Client: What surface of the target, coactosin-like protein from Mytilus, does this nanobody cover?

Target: MEFTGFRKIAILDDQEAVTIAYKDVRDDHTDTKWLLLKYSAENKIVLHWTGSDCGKFFAKFTDKVRLFAFIRLDFEEKGPETIKRTKFVLLSWIGQDVANEKRQRVHGDRECIKSVIKDYDCELCLYEETGIDEKLILQKVEEAETK

Starting binder: DVQLVESGGGLVQAGGSLRLSCAASGFAISDGGSYWGRQAPGKGREWVSGIGRSSSNTAYASSVKGRFTISRDNAKNTLYLQMNNLKPEDTALYYCVKSYVKESEDDDDGGYFTYWGQGTQVTVSS

Predicted complex (target, then binder):
């Protein structure tokens, strides 16, 4: 079989920049709540954006893109004493208008991201959603934890 | 119009110190990570140091760890690199780096820009 196709796995460009952004998201003393990674070419994934504003974050998740995100969720559990909790989520997003051959790349390609983003509490894959907001993310995190 | 202007380079004997500055305009230096790179004659570009939104989130290439210190002054919109115990192999053109992805409506067609100025030359004599 002379023409067996070999699929190139994506590389994470600027790994040092992603490492710094990852540390910012995990740092209790920054206001950074998320980072976004985006395909910049067929087999390259790059740091796209970081921030704290939820509206700006969710606006990036359109029907035409593939995105990866590392997200800090801070919340309190109420009881006899208030307990502050932090959860870190690694999210993969595939917009519904993304072509099949690009959709199929995400599962393998996301592994390059895990070489830098190593510590997270759960991984979410949103491949069929038509929209995203904080409520959806919290629901998906809760579902993953109750299994 | 993003602009980065490096300064503070020069000739120094081994074991000496220099402090590099990078003045930014057209964007806030604290907006995301900030980085120093260098390029020695006849060699490729090498990442040297980076600093995150938190000044405590720093990283260094193994060749400079313990000798170089990155810092930032957000009020002056300026990035710094303090270089101590300089060695001849530190001889290079030093530049600050800003990279970002051009906004795009479509997947995988965004431009990735690495922006750097002319740099500042550091020469370490033995």
């Amino acid at each position: 079989m002379e023409f067996t196709g070999f699929r190139k796995i994506a590389i994470l460009d600027d790994q040092e920049a992603v490492t710094i952004a990852y540390k910012d998201v995990r740092d209790d003393h920054t206001d950074t709540k998320w980072l976004l990674l985006k395909y910049s070419a067929e087999n390259k994934i790059v740091l796209h954006w970081t921030g704290s504003d939820c509206g700006k974050f969710f606006a990036k998740f359109t029907d035409k893109v593939r995105l990866f995100a590392f997200i800090r969720l801070d919340f309190e559990e109420k009881g006899p004493e208030t307990i502050k909790r932090t959860k870190f989520v690694l999210l993969s997003w595939i917009g519904q208008d993304v072509a099949n051959e690009k959709r199929q790349r995400v599962h393998g390609d996301r592994e390059c991201i895990k070489s830098v983003i190593k510590d997270y509490d759960c991984e979410l894959c949103l491949y069929e959603e038509t929209g995203i907001d904080e409520k959806l993310i919290l629901q998906k995190v809760e579902e993953a934890e109750t299994k | 119009d993003v602009q980065l202007v490096e300064s503070g380079g020069g000739l120094v004997q081994a074991g000496g110190s220099l402090r590099l500055s990078c003045a930014a305009s057209g964007f806030a230096i604290s907006d995301g990570g900030s980085y120093w790179g260098r390029q020695a004659p006849g060699k490729g570009r090498e990442w040297v140091s980076g600093i995150g939104r938190s000044s405590s989130n720093t990283a260094y290439a193994s060749s400079v760890k313990g000798r170089f210190t990155i810092s930032r002054d957000n009020a002056k919109n300026t990035l710094y690199l303090q270089m101590n115990n300089l060695k001849p192999e530190d001889t290079a053109l030093y530049y600050c780096v800003k990279s970002y992805v051009k906004e795009s409506e479509d997947d995988d067609d965004g431009g990735y820009f690495t922006y750097w100025g002319q740099g500042t030359q550091v020469t370490v004599s033995s």

Consultant: It covers a helix, the loop after it and neighbouring strands. Binder CDR2 lies by target Ile20 to Asp27, while CDR3 reaches target His48, Arg66 and Lys102. Numbering is sequential, not by an antibody scheme. Structures and binding changes here are model predictions, not measurements. Each candidate carries mutations of the template, the best binder so far.

Client: Is binding lost with G50R and G110L?

Consultant: Yes, predicted binding declines sharply, and no reliable pose emerges. Binder Gly50 in CDR2 grazes target Ile20, and Gly110 in CDR3 grazes target Lys38 and Ser40. Bulky replacements may crowd these spots, though either could be responsible.

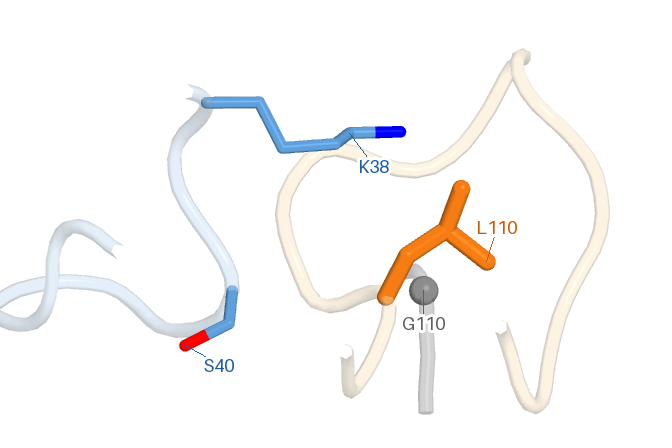
G110L near target Lys38 and Ser40, with the old side chain gray, the new orange and target residues blue. Each close-up shows one of several predicted models, with close polar atoms joined by dashes; the text counts only contacts that most of the models share.

Client: What happens to binding if we go with G50T and E105Y?

Consultant: It gets much weaker in the prediction, with no dependable pose. Binder Glu105 in CDR3 only brushes target Val65. Both failures replace Gly50, suggesting little room there, but tyrosine's bulk or the lost charge could also matter.

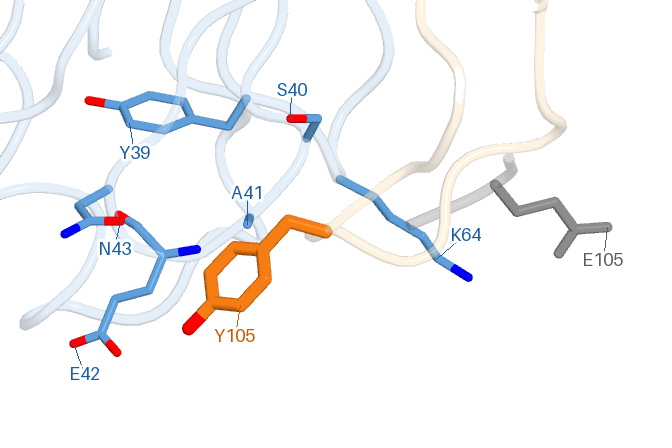
E105Y laid onto the earlier pose, near target Tyr39 to Asn43 and Lys64.

Client: Can A59L be regarded as beneficial for engagement of the target?

Consultant: Yes, it is predicted to be beneficial, and becomes the template. In CDR2, alanine hardly reaches target Ile20 and Lys23, whereas leucine rests against Glu16, Thr19 and Ile20. Its longer hydrophobic side chain probably covers the helix better. Binder Thr58 also gains a backbone hydrogen bond to target Lys23.

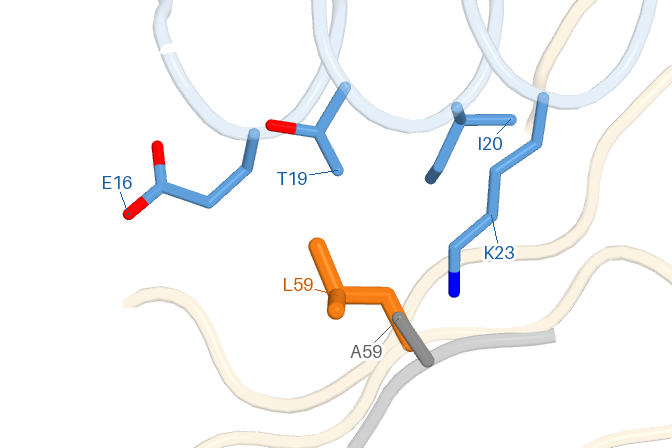
A59L beside target Glu16, Thr19, Ile20 and Lys23.

Client: How would binding shift if the binder took on L59V and G110S?

Consultant: It would likely weaken. The shorter valine meets target Ile20 and Lys23 but gives up Glu16 and Thr19, while the serine only skims target His48 and Lys60. Binder Asp107 also loses its salt bridge to target Lys102. Either mutation could account for the decline.

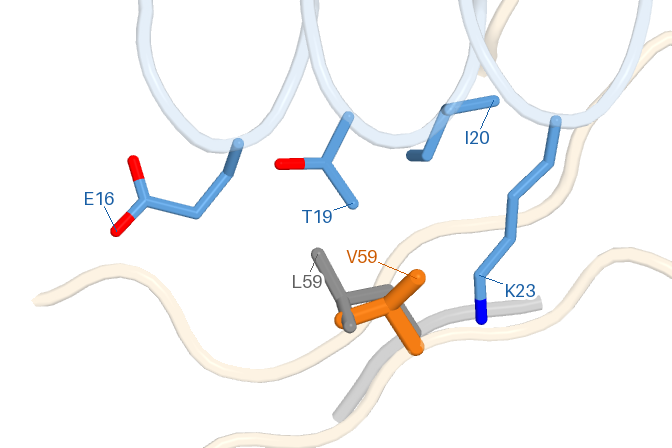
L59V beside target Glu16, Thr19, Ile20 and Lys23.

Client: Explain whether the L59A, V101F candidate gains or loses affinity compared with the template.

Consultant: It loses much of its predicted affinity and has no trustworthy pose. Alanine removes the leucine's helix packing, but the starting binder docks with alanine. That points to CDR3, where phenylalanine may be too large for valine's place against target His48.

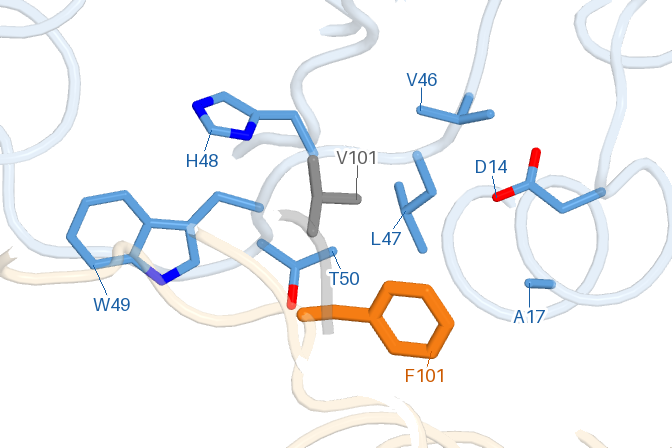
V101F laid onto the earlier pose, near target Asp14, Ala17 and Val46 to Thr50.

Client: Is binding lost with N57W and D108V?

Consultant: Yes, predicted binding falls steeply, leaving the pose uncertain. In the template, binder Asn57 hydrogen-bonds to target Asp24, Asp27 and the Lys23 backbone, and binder Asp108 forms salt bridges with target Arg66 and Lys102. Tryptophan is unlikely to reproduce that network and valine has no charge, so both are suspects.

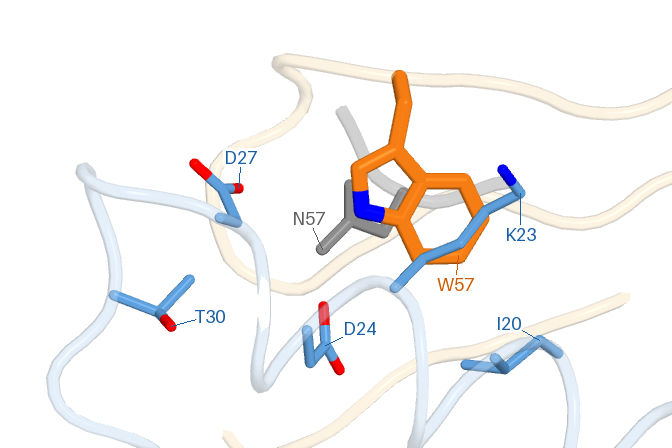
N57W near target Ile20, Lys23, Asp24, Asp27 and Thr30.

Client: What happens to binding if we go with S54L and L59R?

Consultant: The model has it weakening greatly, without a clear pose. Binder Ser54 in CDR2 makes a backbone hydrogen bond to target Asp24, which a bulky leucine might disturb. Arginine puts a positive charge on the helix patch near target Lys23. Their effects cannot be separated.

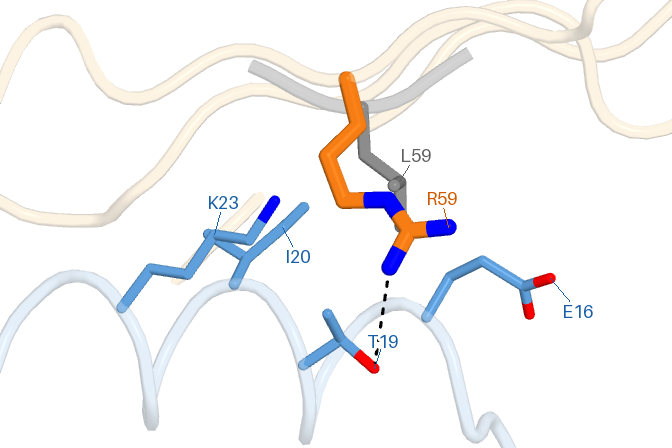
L59R near target Glu16, Thr19, Ile20 and Lys23.

Client: Can V101I be regarded as beneficial?

Consultant: No, it is predicted to be inconsequential, so the template stands. Isoleucine keeps valine's contact with target His48 and adds Trp49, while binder Asp108 loses its salt bridge to target Arg66. An extra carbon seems to fit, without net benefit.

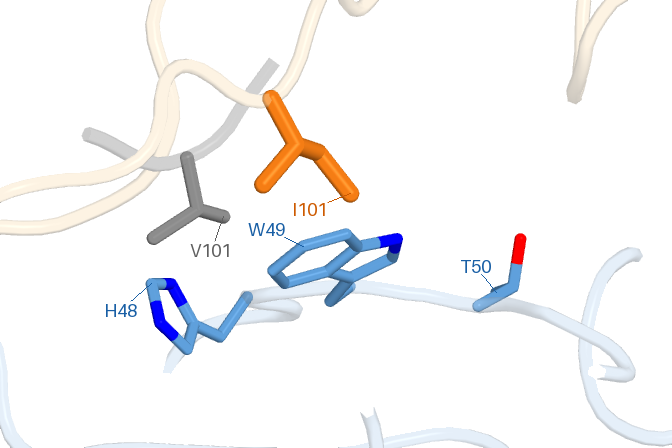
V101I by target His48, Trp49 and Thr50, with the old binder laid onto the new pose.

Client: How would binding shift with T58S and L59I?

Consultant: It would probably not shift, and neither mutation is kept. Serine lacks threonine's backbone hydrogen bond to target Lys23, while isoleucine retains leucine's helix contacts and adds Lys23. A hydrophobic side chain of this size appears to suit the patch.

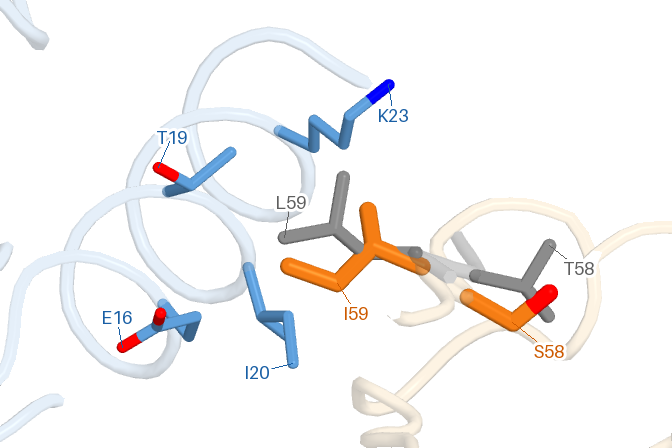
L59I and T58S beside target Glu16, Thr19, Ile20 and Lys23.

Client: Does the R53H, Y112D candidate gain or lose affinity?

Consultant: Neither; predicted affinity is conserved, and the template stays. In CDR2, histidine keeps arginine's backbone hydrogen bond to target Asp24, trades a bond to Thr50 for one to Thr32, and touches Gly51. In CDR3, aspartate abandons tyrosine's contacts with target Asp14 and Val46 for Ser40. Gains and losses may cancel.

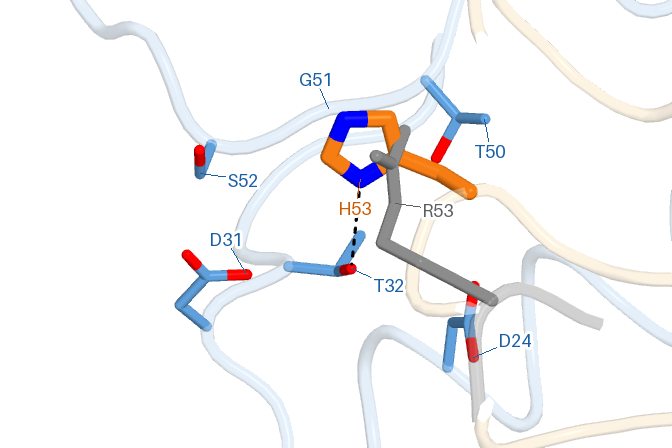
R53H among target Asp24, Asp31, Thr32, Thr50, Gly51 and Ser52.

Client: Is binding lost with G52N?

Consultant: Yes, the predicted decline is large, with no credible pose. Binder Gly52 in CDR2 lightly touches target Ile20 and Asp24, and asparagine may simply be too big for that gap.

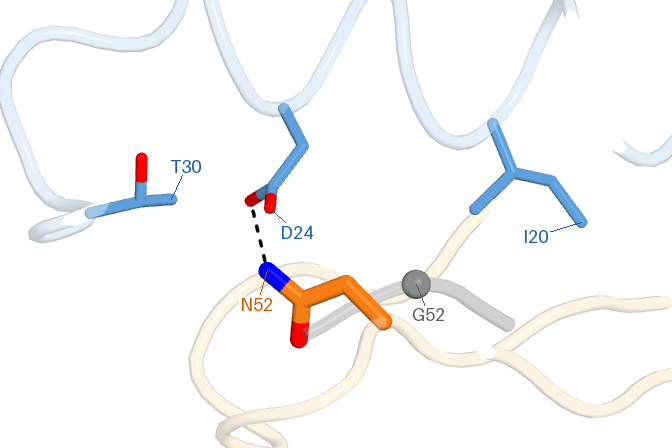
G52N near target Ile20, Asp24 and Thr30.

Client: What happens to binding if we go with S56E?

Consultant: Nothing really; the prediction is roughly unchanged, and serine stays. That CDR2 serine has only a glancing contact with target Asp27, and glutamate makes no lasting contact. It may turn away from the like charge at little cost.

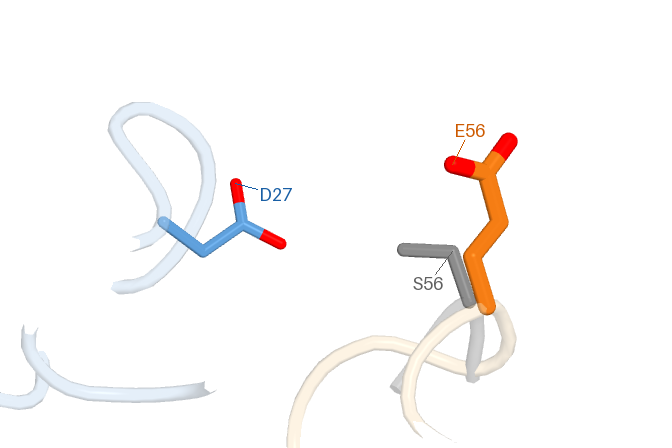
S56E near target Asp27.

Client: Can S56R with Y112I be regarded as beneficial?

Consultant: Yes, the model finds the pair beneficial, and both enter the template. Arginine forms a salt bridge with target Asp27 and lies against His29. Isoleucine keeps tyrosine's packing on target Val46 but drops its hydrogen bond to Asp14. Charge pairing is a plausible explanation, though neither mutation is assessed alone.

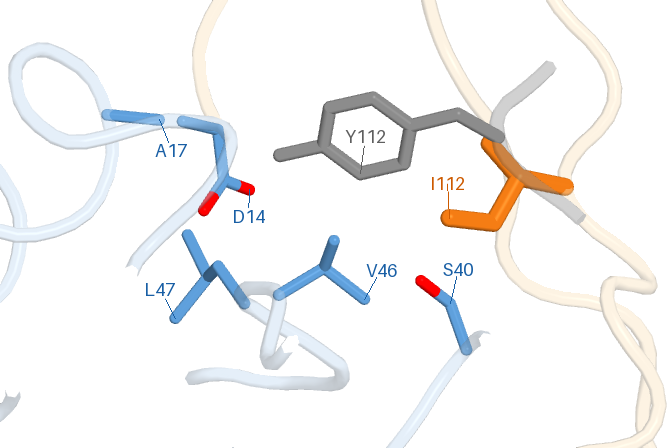
Y112I near target Asp14, Ala17, Ser40, Val46 and Leu47.

Client: How would binding shift with N57R?

Consultant: It would likely weaken a great deal, and no convincing pose is found. Binder Asn57 nestles against target Lys23 and Asp24 and hydrogen-bonds to Asp24 and Asp27. Despite those acids, arginine is probably too long, consistent with the failure of the candidate carrying tryptophan here.

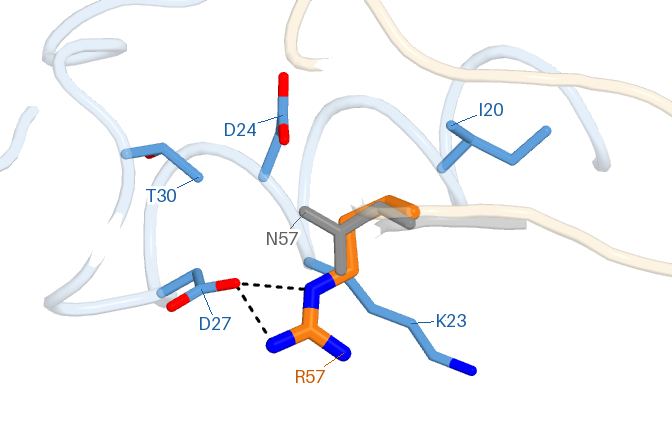
N57R near target Ile20, Lys23, Asp24, Asp27 and Thr30.

Client: Does the G52S candidate gain or lose affinity?

Consultant: It gains predicted affinity and becomes the template. Where glycine only grazes the helix, serine packs against target Asp24 and hydrogen-bonds to it. Binder Tyr35 gains contact with target Ala17 and Ile20, although binder Arg53 and Thr58 lose backbone hydrogen bonds. A small hydroxyl apparently fits where asparagine's larger amide does not.

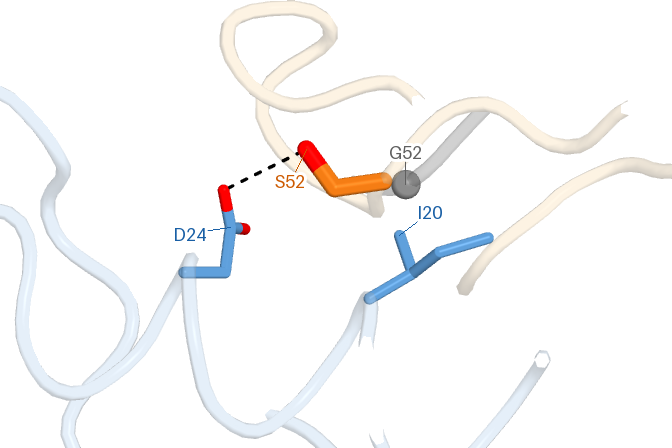
G52S beside target Ile20 and Asp24.

Client: Which design is best overall?

Consultant: The one carrying G52S, S56R, A59L and Y112I. It has a confidently modelled interface and far better predicted binding than the start.

Final binder: DVQLVESGGGLVQAGGSLRLSCAASGFAISDGGSYWGRQAPGKGREWVSGISRSSRNTLYASSVKGRFTISRDNAKNTLYLQMNNLKPEDTALYYCVKSYVKESEDDDDGGIFTYWGQGTQVTVSS

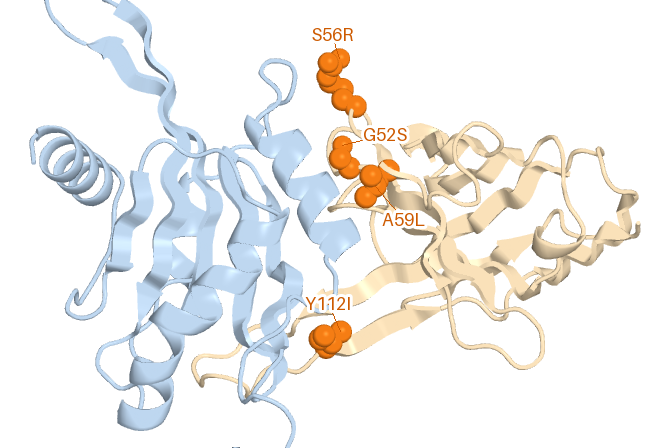
The final complex, with the target pale blue, the binder pale orange and side chains differing from the start as orange spheres.

Client: So what does this target want from a binder?

Consultant: The predictions favor compact polar side chains around target Asp24 and Asp27, as with binder Ser52, Ser54 and Asn57, plus Arg56 reaching Asp27. The helix patch around target Ile20 suits leucine or isoleucine at binder position 59, with binder Tyr35 and framework Trp47 packing on the same helix.

In CDR3, the favored design has Asp107 and Asp108 pairing with target Arg66 and Lys102, and Glu103 with target Lys60. Valine or isoleucine at binder 101 suits target His48, while binder Ile112 covers target Val46.

Avoid asparagine at binder 52, bulk at 57 and phenylalanine at 101. Replacing binder Gly50, Gly110 or Asp108 also looks risky, though that evidence comes only from paired mutations.